Researcher: The site on this universal stress protein mixes a strand edge, greasy side chains and scattered charges. How can a 63-residue minibinder satisfy backbone hydrogen bonds and cover hydrophobic surface without stranding a charge?

The target is: MLVYKNILIAVDGSSEAEWAFNKAVEVAKRNNATLSIINVIDTRSYASVEAYDRSISERATQFAESLLDGYKRVAQSRGVSNVDTLIEYGSPKTIIPKKIAQKLGADLIMCGSTGLNAVERFIIGSVSEAIVRHAECDVLVVRTETMPHNFQPEVATKELLEEHKQ

The starting binder is: EDEEQARELLEALGLDPEELPKDNPTPYWLVRRIENSRRLFLLESDGEVHVYDDDDVEFPAAN

Predicted structure:
């Protein structure tokens, strides 16, 4: 079924985001859609930095580039023919569902959740919640209940994450 | 009808409610905002449709 043409997936290096990315690849293939993979560098999350200095921004950009290169390679190797990557700076809560989704004409945004097992409630991260509440297009939330406890990320490996902790 | 639209969306997402275990919670939420309102159409992967006011859906911070 060819329903969605422009899919936007937000990634941050977490296992939950990569789990959601795996579903995004399958949806993009099923719909022959363009898959746009975005990482938003949240400059407000640097609590110890008062002026968002250049060296911190450069390290965050290097991490985002490495992460997105990995995601793009995996998506292409799995058969997604049209893969784009984007790095944005600012608040992911507004950047993703409003600025970028509208600019790209995204008809589906995909995101992971951080839910742990709440059958009677939805446990969702603050960025994913903002996406659900503010997007004007469809949002597919991939819940953590589907992620195996032993899930081993292929892109956001422990080595990649350790390289950028410093 | 509405069921046909929900089925088409589930098929486009590769979500087959007949293949999901009946004793598991639904692993996916497809959310659509209804007519620029504060209400959300939520289609779960088992094919159930819910309509929520924006304020009625609980979104706690991540654990």
């Amino acid at each position: 079924m060819l329903v969605y043409k422009n899919i936007l997936i937000a990634v941050d290096g977490s296992s939950e985001a990569e789990w959601a990315f795996n579903k995004a690849v399958e949806v993009a293939k099923r719909n022959n859609a363009t898959l746009s993979i975005i990482n938003v560098i949240d400059t407000r999350s640097y609590a110890s930095v008062e002026a968002y200095d250049r060296s911190i921004s450069e390290r965050a950009t290097q991490f985002a580039e490495s992460l997105l290169d990995g995601y793009k390679r995996v998506a292409q190797s799995r058969g997604v023919s049209n893969v784009d990557t984007l790095i944005e700076y600012g608040s992911p809560k507004t950047i993703i569902p409003k600025k970028i989704a509208q600019k790209l004409g995204a008809d589906l945004i995909m995101c992971g959740s951080t839910g742990l097992n709440a059958v009677e409630r939805f446990i969702i991260g603050s960025v994913s919640e903002a996406i659900v509440r503010h997007a004007e297009c469809d949002v597919l939330v991939v819940r953590t209940e589907t992620m195996p406890h032993n899930f081993q990320p292929e892109v956001a490996t422990k080595e990649l994450l350790e390289e950028h902790k410093q | 009808e509405d069921e046909e639209q929900a089925r088409e969306l589930l098929e486009a997402l590769g979500l087959d409610p007949e293949e999901l275990p009946k004793d598991n919670p639904t692993p996916y939420w497809l959310v659509r905002r209804i007519e620029n309102s504060r209400r959300l159409f939520l289609l779960e992967s088992d094919g159930e449709v819910h309509v929520y006011d924006d304020d009625d859906v609980e979104f706690p911070a991540a654990n």

Modeller: All structures and binding effects here are computed, not measured. Initially, the binder's first strand pairs with the target's strand from V139 to R143, and its first helix lies against the target's K23, V27 and R30.

Researcher: The first round replaces binder A with T at position 12 and P with G at 25. Helical A12 touches the target's V3 and N31; loop P25 rests on its E145.

Modeller: Predicted affinity is essentially unchanged, so the start remains the parent sequence. The pose shifts, and the new residues only graze the target's L2 and T146. A hydrogen bond from binder R33 to the target's A135 may compensate.

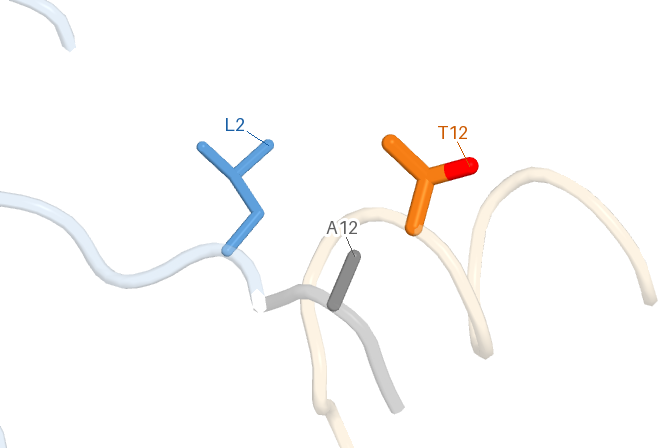
A to T at position 12 near target L2, with the old binder overlaid on the new pose; close-ups show old side chains gray, new ones orange and target residues blue. These views use one predicted model apiece and draw its polar contacts as dashes; a bond that most other predictions lack is treated as absent in the text.

Researcher: What about the binder's first strand: W to I at position 29, L to I at 30 and V to Q at 31? These contact the target's V141 and R143, L140, and V132 and V139, respectively.

Modeller: The modelled interaction gets stronger, making this the parent sequence. Strand pairing persists, and Q31 adds hydrogen bonds to the target's backbone at V132 and C137. Its long, polar side chain plausibly helps, though no replacement is isolated.

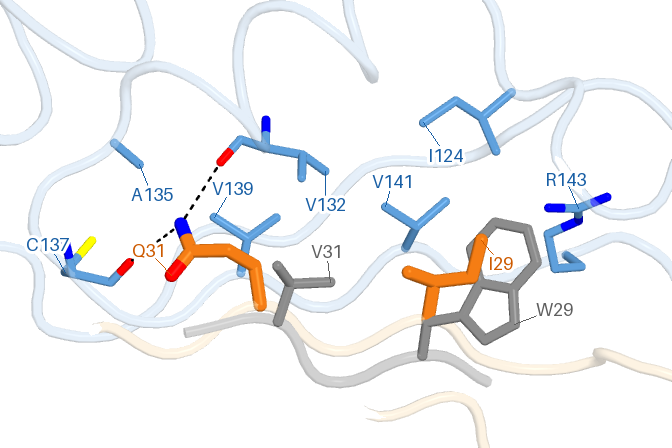
W to I at position 29 and V to Q at 31, with target V132, C137, V139, V141 and R143.

Researcher: Next come P to A at position 27 and Y to R at 28. P27 pairs with the target's R143, and Y28 covers its L140 and V142.

Modeller: This scores below the parent sequence. The pairing slips along the strand, and binder R28 lands near the target's R143. Charge repulsion and lost aromatic cover are likely costs.

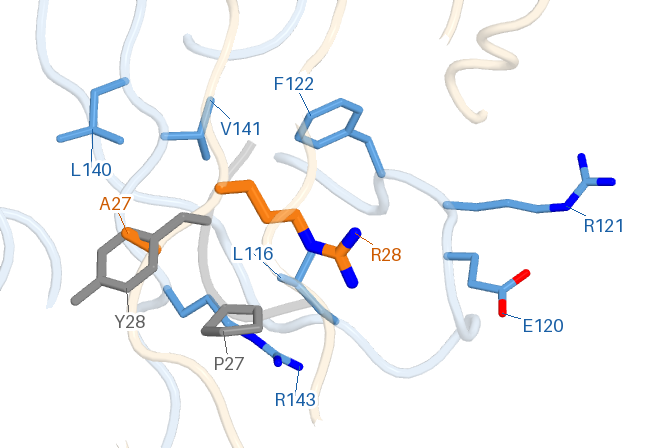
P to A at position 27 and Y to R at 28, with target F122, L140, V141 and R143.

Researcher: And L to I at position 13, P to G at 27 and L to I at 40? Helical L13 nestles against the target's Y4, V27 and L140, P27 pairs with its R143, and L40 skims its V132.

Modeller: The combination is expected to reduce affinity and is dropped. G27 and I40 keep the old contacts, but I13 misses the target's Y4. Isoleucine branches closer to the backbone and may fit this patch less well.

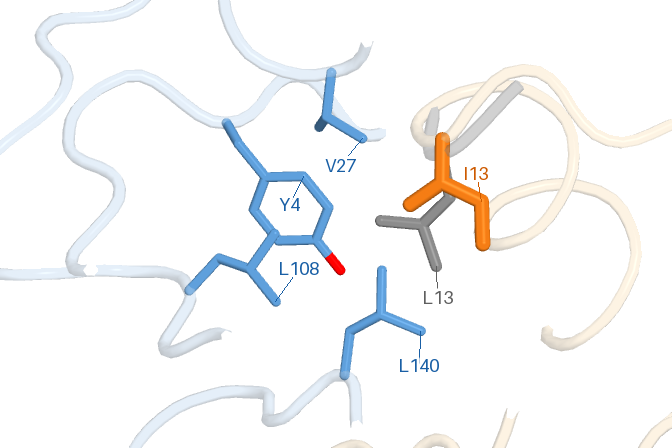
L to I at position 13, with target Y4, V27 and L140.

Researcher: Consider G to P at position 14, D to L at 23 and N to F at 63. Only G14, just past the first helix, has a steady contact, a backbone hydrogen bond to the target's K23.

Modeller: Predicted affinity decreases sharply, and the parent sequence stays. No reliable pose emerges. Proline might distort a turn that glycine accommodates, but contacts cannot confirm that.

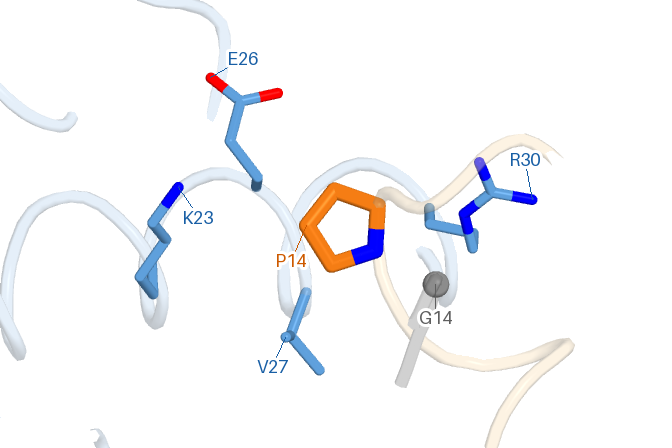
G to P at position 14, with target K23, V27 and R30.

Researcher: How about P to Y at position 25 and P to G at 27? P25 now has no lasting contact, while P27 pairs with the target's R143.

Modeller: The pair is computed to be favorable and is carried forward. Y25's backbone bonds to the target's T144, G27 retains the pairing, and binder E44 gains a salt bridge to the target's R143. Removing the prolines may let the backbone follow the target further.

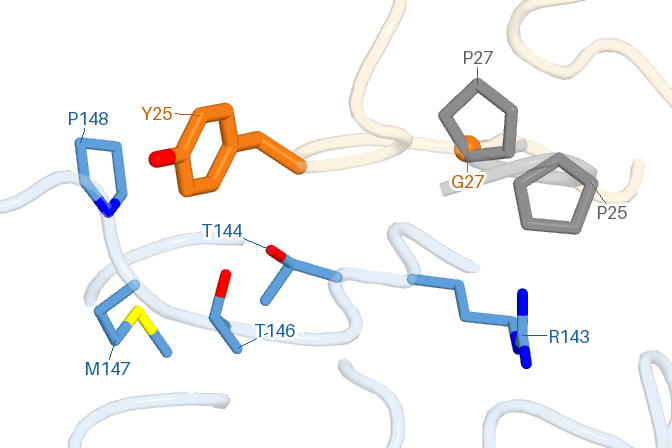
P to Y at position 25 and P to G at 27, with target R143, T144 and P148 and the old binder overlaid on the new pose.

Researcher: Take I to V at position 29, I to L at 30, Q to N at 31 and A to V at 62. On the target, I29 contacts F122 and V141, I30 brushes L140, Q31 bonds to V132, A135 and V139, and A62 grazes I123.

Modeller: The modelled interaction gets much weaker, so none is kept. V29 loses the target's F122, N31 misses its A135, and binder E44 loses its salt bridges. The shorter side chains may lack reach.

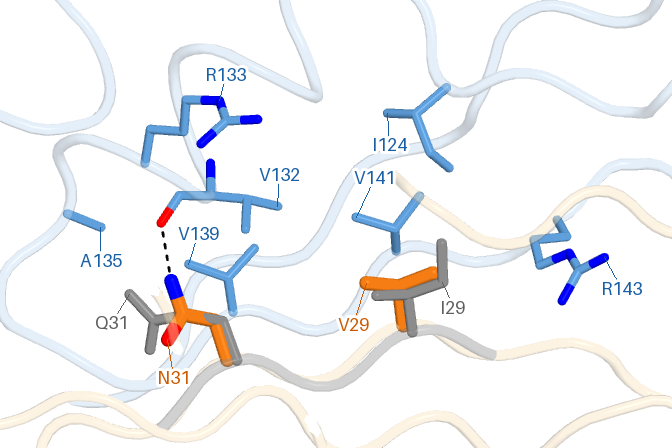
I to V at position 29 and Q to N at 31, with target V132, A135, V141 and R143.

Researcher: Suppose we make Y to W at position 25, R to Q at 32 and A to V at 62. Y25 bonds to the target's T144, strand residue R32 forms a salt bridge with its D138, and A62 grazes its I123.

Modeller: The parent sequence scores above this variant and stays. W25 meets the target's P148 and V62 its I123 and I124, but Q32 hardly reaches its D138. That loosened grip may outweigh the added packing.

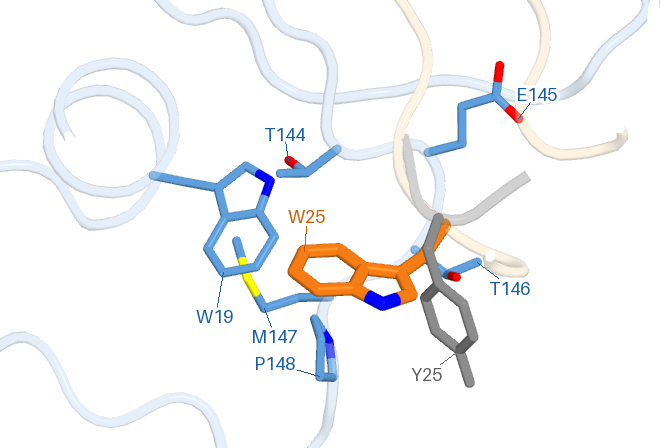
Y to W at position 25, with target T144, E145 and P148.

Researcher: What of Y to F at position 25, Q to F at 31 and R to Y at 33? Y25 and Q31 make the hydrogen bonds just described, and R33 forms a salt bridge with the target's E136.

Modeller: These are computed to be unfavorable and are discarded. The rings find packing, but the bonds to the target's T144, V132 and A135 disappear, as does the salt bridge. This stretch seems to prefer polar partners.

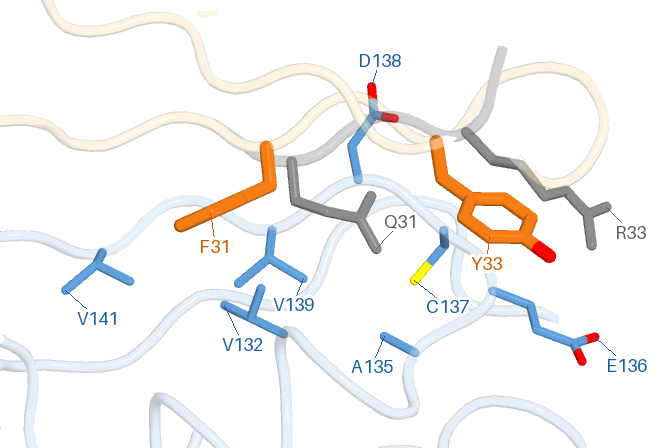
Q to F at position 31 and R to Y at 33, with target V132, A135 and E136.

Researcher: Now for E to I at position 11, L to Q at 13, G to R at 14 and L to I at 42. On the target, E11 bonds to R30, L13 covers Y4, V27 and L140, G14 bonds to K23, and L42 touches R121.

Modeller: Predicted affinity decreases greatly, leaving the parent sequence in place. The pose moves, and I11 and Q13 hold no steady contact. Polar glutamine probably cannot anchor the helix on that hydrophobic patch.

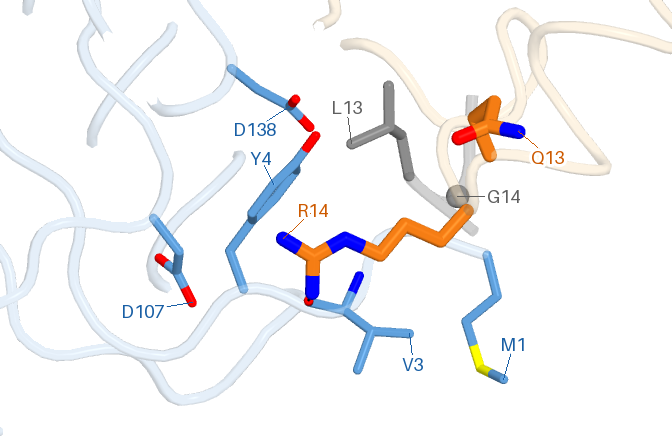
L to Q at position 13 and G to R at 14, with target M1, V3 and Y4 and the old binder overlaid on the new pose.

Researcher: How do Q to I at position 5, D to E at 23 and P to R at 60 fare? Only P60, in the binder's tail, has steady contacts, with the target's F122 and I123.

Modeller: They are expected to enhance affinity and join the parent sequence. R60 and binder A62 make backbone hydrogen bonds along the target's F122 to I124 loop. Unlike proline, arginine has a backbone NH, which may matter more than its charge.

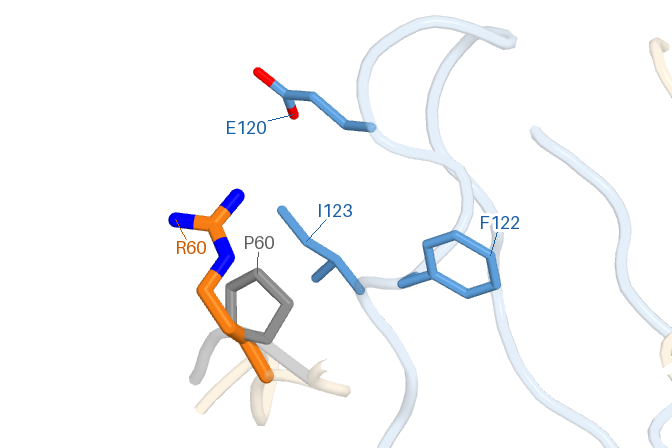
P to R at position 60, with target E120, F122 and I123.

Researcher: Another round has Q to N at position 31, R to I at 32 and F to W at 59. Q31 bonds to the target's V132, R32 pairs with its D138, and F59 covers its F122, I124 and V132.

Modeller: The modelled interaction gets weaker, so the parent sequence stands. W59 spreads onto the target's E129 and R133, but the side-chain bonds at binder positions 31 and 32 vanish. Extra coverage apparently cannot repay them.

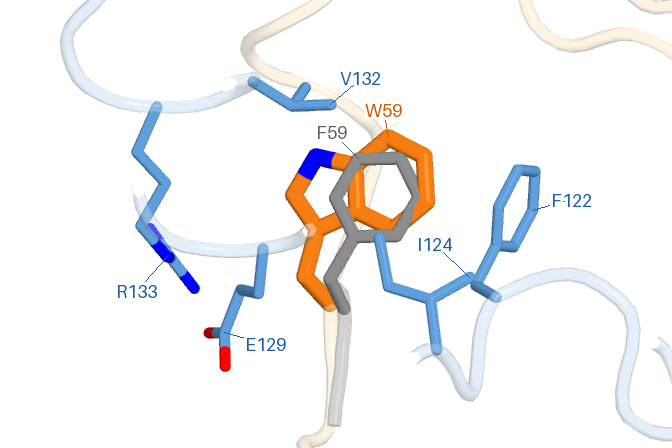
F to W at position 59, with target F122, I124, E129, V132 and R133.

Researcher: Then there are E to D at position 1, D to N at 53, D to F at 54 and A to S at 61. Of these, only A61 currently rests on the target, at S126.

Modeller: Predicted affinity increases, and this becomes the parent sequence. Loop residue F54 lies against the target's V132 and R133, while S61 makes only light contact. A ring suits both valine and arginine's long side chain, a plausible source of the gain.

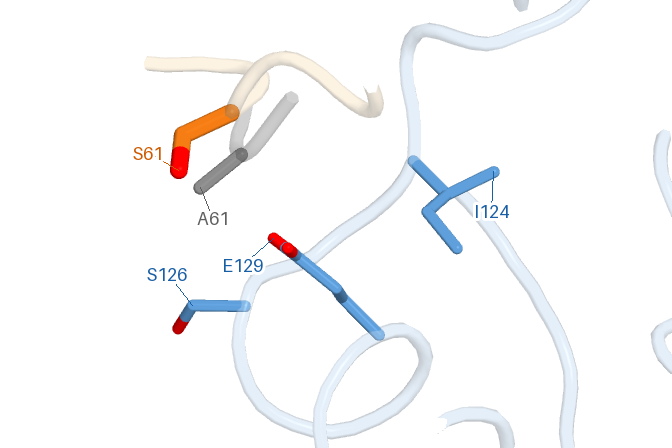
A to S at position 61, with target I124, S126 and E129.

Researcher: What happens with L to V at position 20, P to A at 21 and R to H at 32? The first two, in the second helix, have no steady contacts; R32 forms the salt bridge with the target's D138.

Modeller: This scores above the parent sequence and succeeds it. H32 hydrogen-bonds to the target's D138, so a salt bridge seems unnecessary there. Binder T26 also gains a bond to the target's W19; the helix replacements may contribute indirectly.

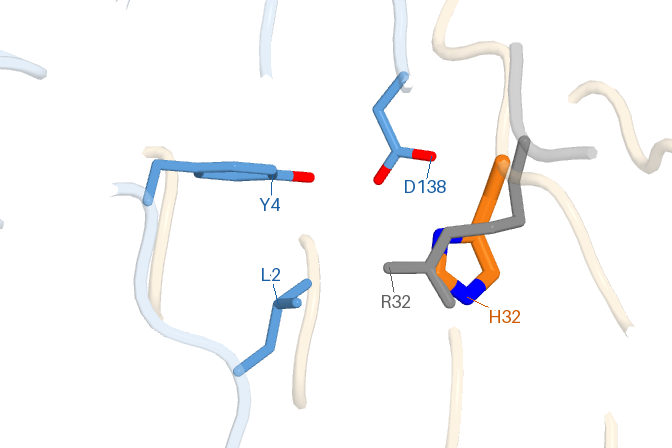
R to H at position 32, with target L2, Y4 and D138.

Researcher: Take L to D at position 13, R to I at 33 and F to M at 59. On the target, L13 covers Y4, V27 and L140, R33 contacts A135, E136 and D138, and F59 lies across F122, I124, E129 and V132.

Modeller: The set is computed to be strongly unfavorable and is not kept. No trustworthy pose remains. Burying aspartate against hydrophobic residues is a likely penalty, though the others may share the blame.

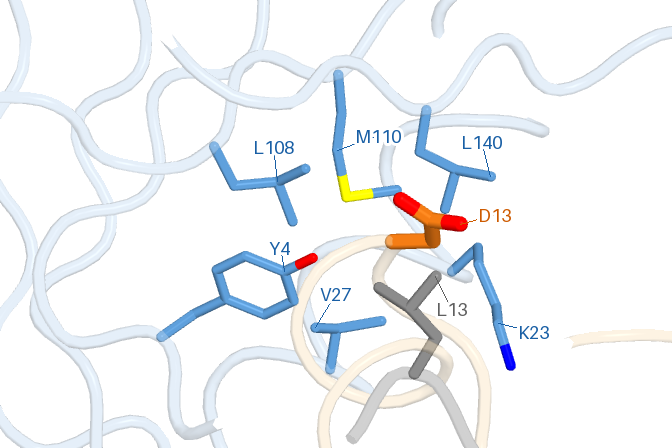
L to D at position 13, overlaid on the earlier pose, with target Y4, V27 and L140.

Researcher: And L to F at position 15, L to W at 42, Y to D at 52 and E to I at 58? L15 touches the target's K23, L42 and Y52 engage its R121 and F122, and E58 skims its F122.

Modeller: These are expected to reduce affinity substantially. D52 loses the bond to the target's R121 and most contact with its F122. F15 reaches the target's L140 while binder L13 loses it, suggesting crowding.

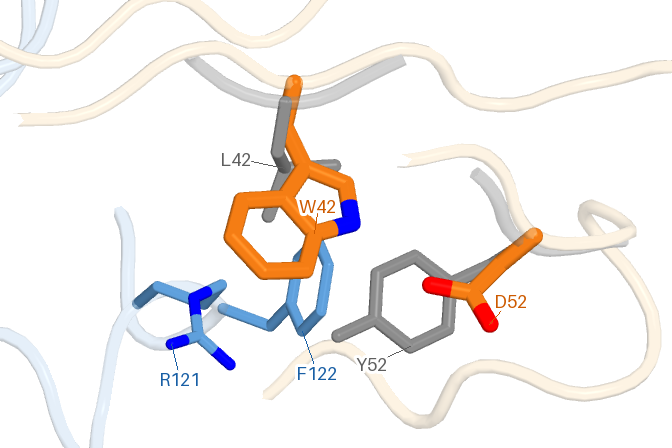
L to W at position 42 and Y to D at 52, with target R121 and F122.

Researcher: Which design leads overall, and what does this target want?

Modeller: The parent sequence from the round introducing H32 leads, scoring far above the start, with a confidently predicted interface.

Its sequence is: DDEEIARELLEALGLDPEEVAKENYTGYIIQHRIENSRRLFLLESDGEVHVYNFDDVEFRSAN

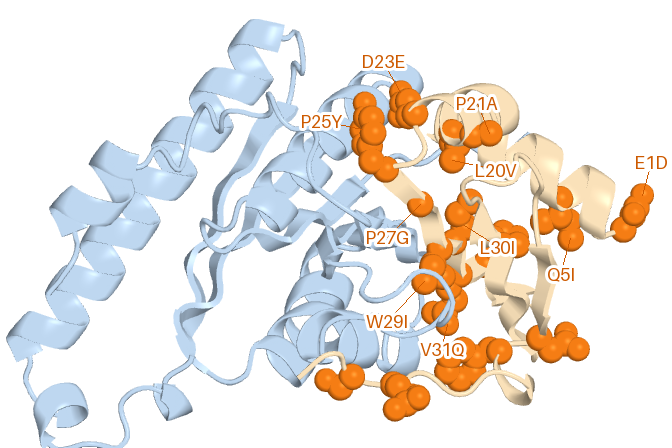
The final complex, with the target pale blue, the binder pale orange and side chains that differ from the start as orange spheres.

Modeller: Replacements come in groups, so individual preferences are inferences. The predictions favor backbone pairing from binder positions 25 to 31 along the target's V139 to E145, and from positions 60 and 62 along its F122 to I124, with proline avoided at 25 and 60. They favor leucine at binder position 13 against the target's Y4, V27 and L140, followed by glycine, and aromatic rings at binder positions 25, 28, 52, 54 and 59.

Binder Q31 offers a long polar reach to the target's backbone, H32 a hydrogen bond to its D138, R33 a polar partner near its E136, and E44 an acid for its R121 and R143. The predictions disfavor polar or beta-branched residues at binder position 13, positive charge at 28, and trading the polar bonds at 31 to 33 for hydrophobic bulk.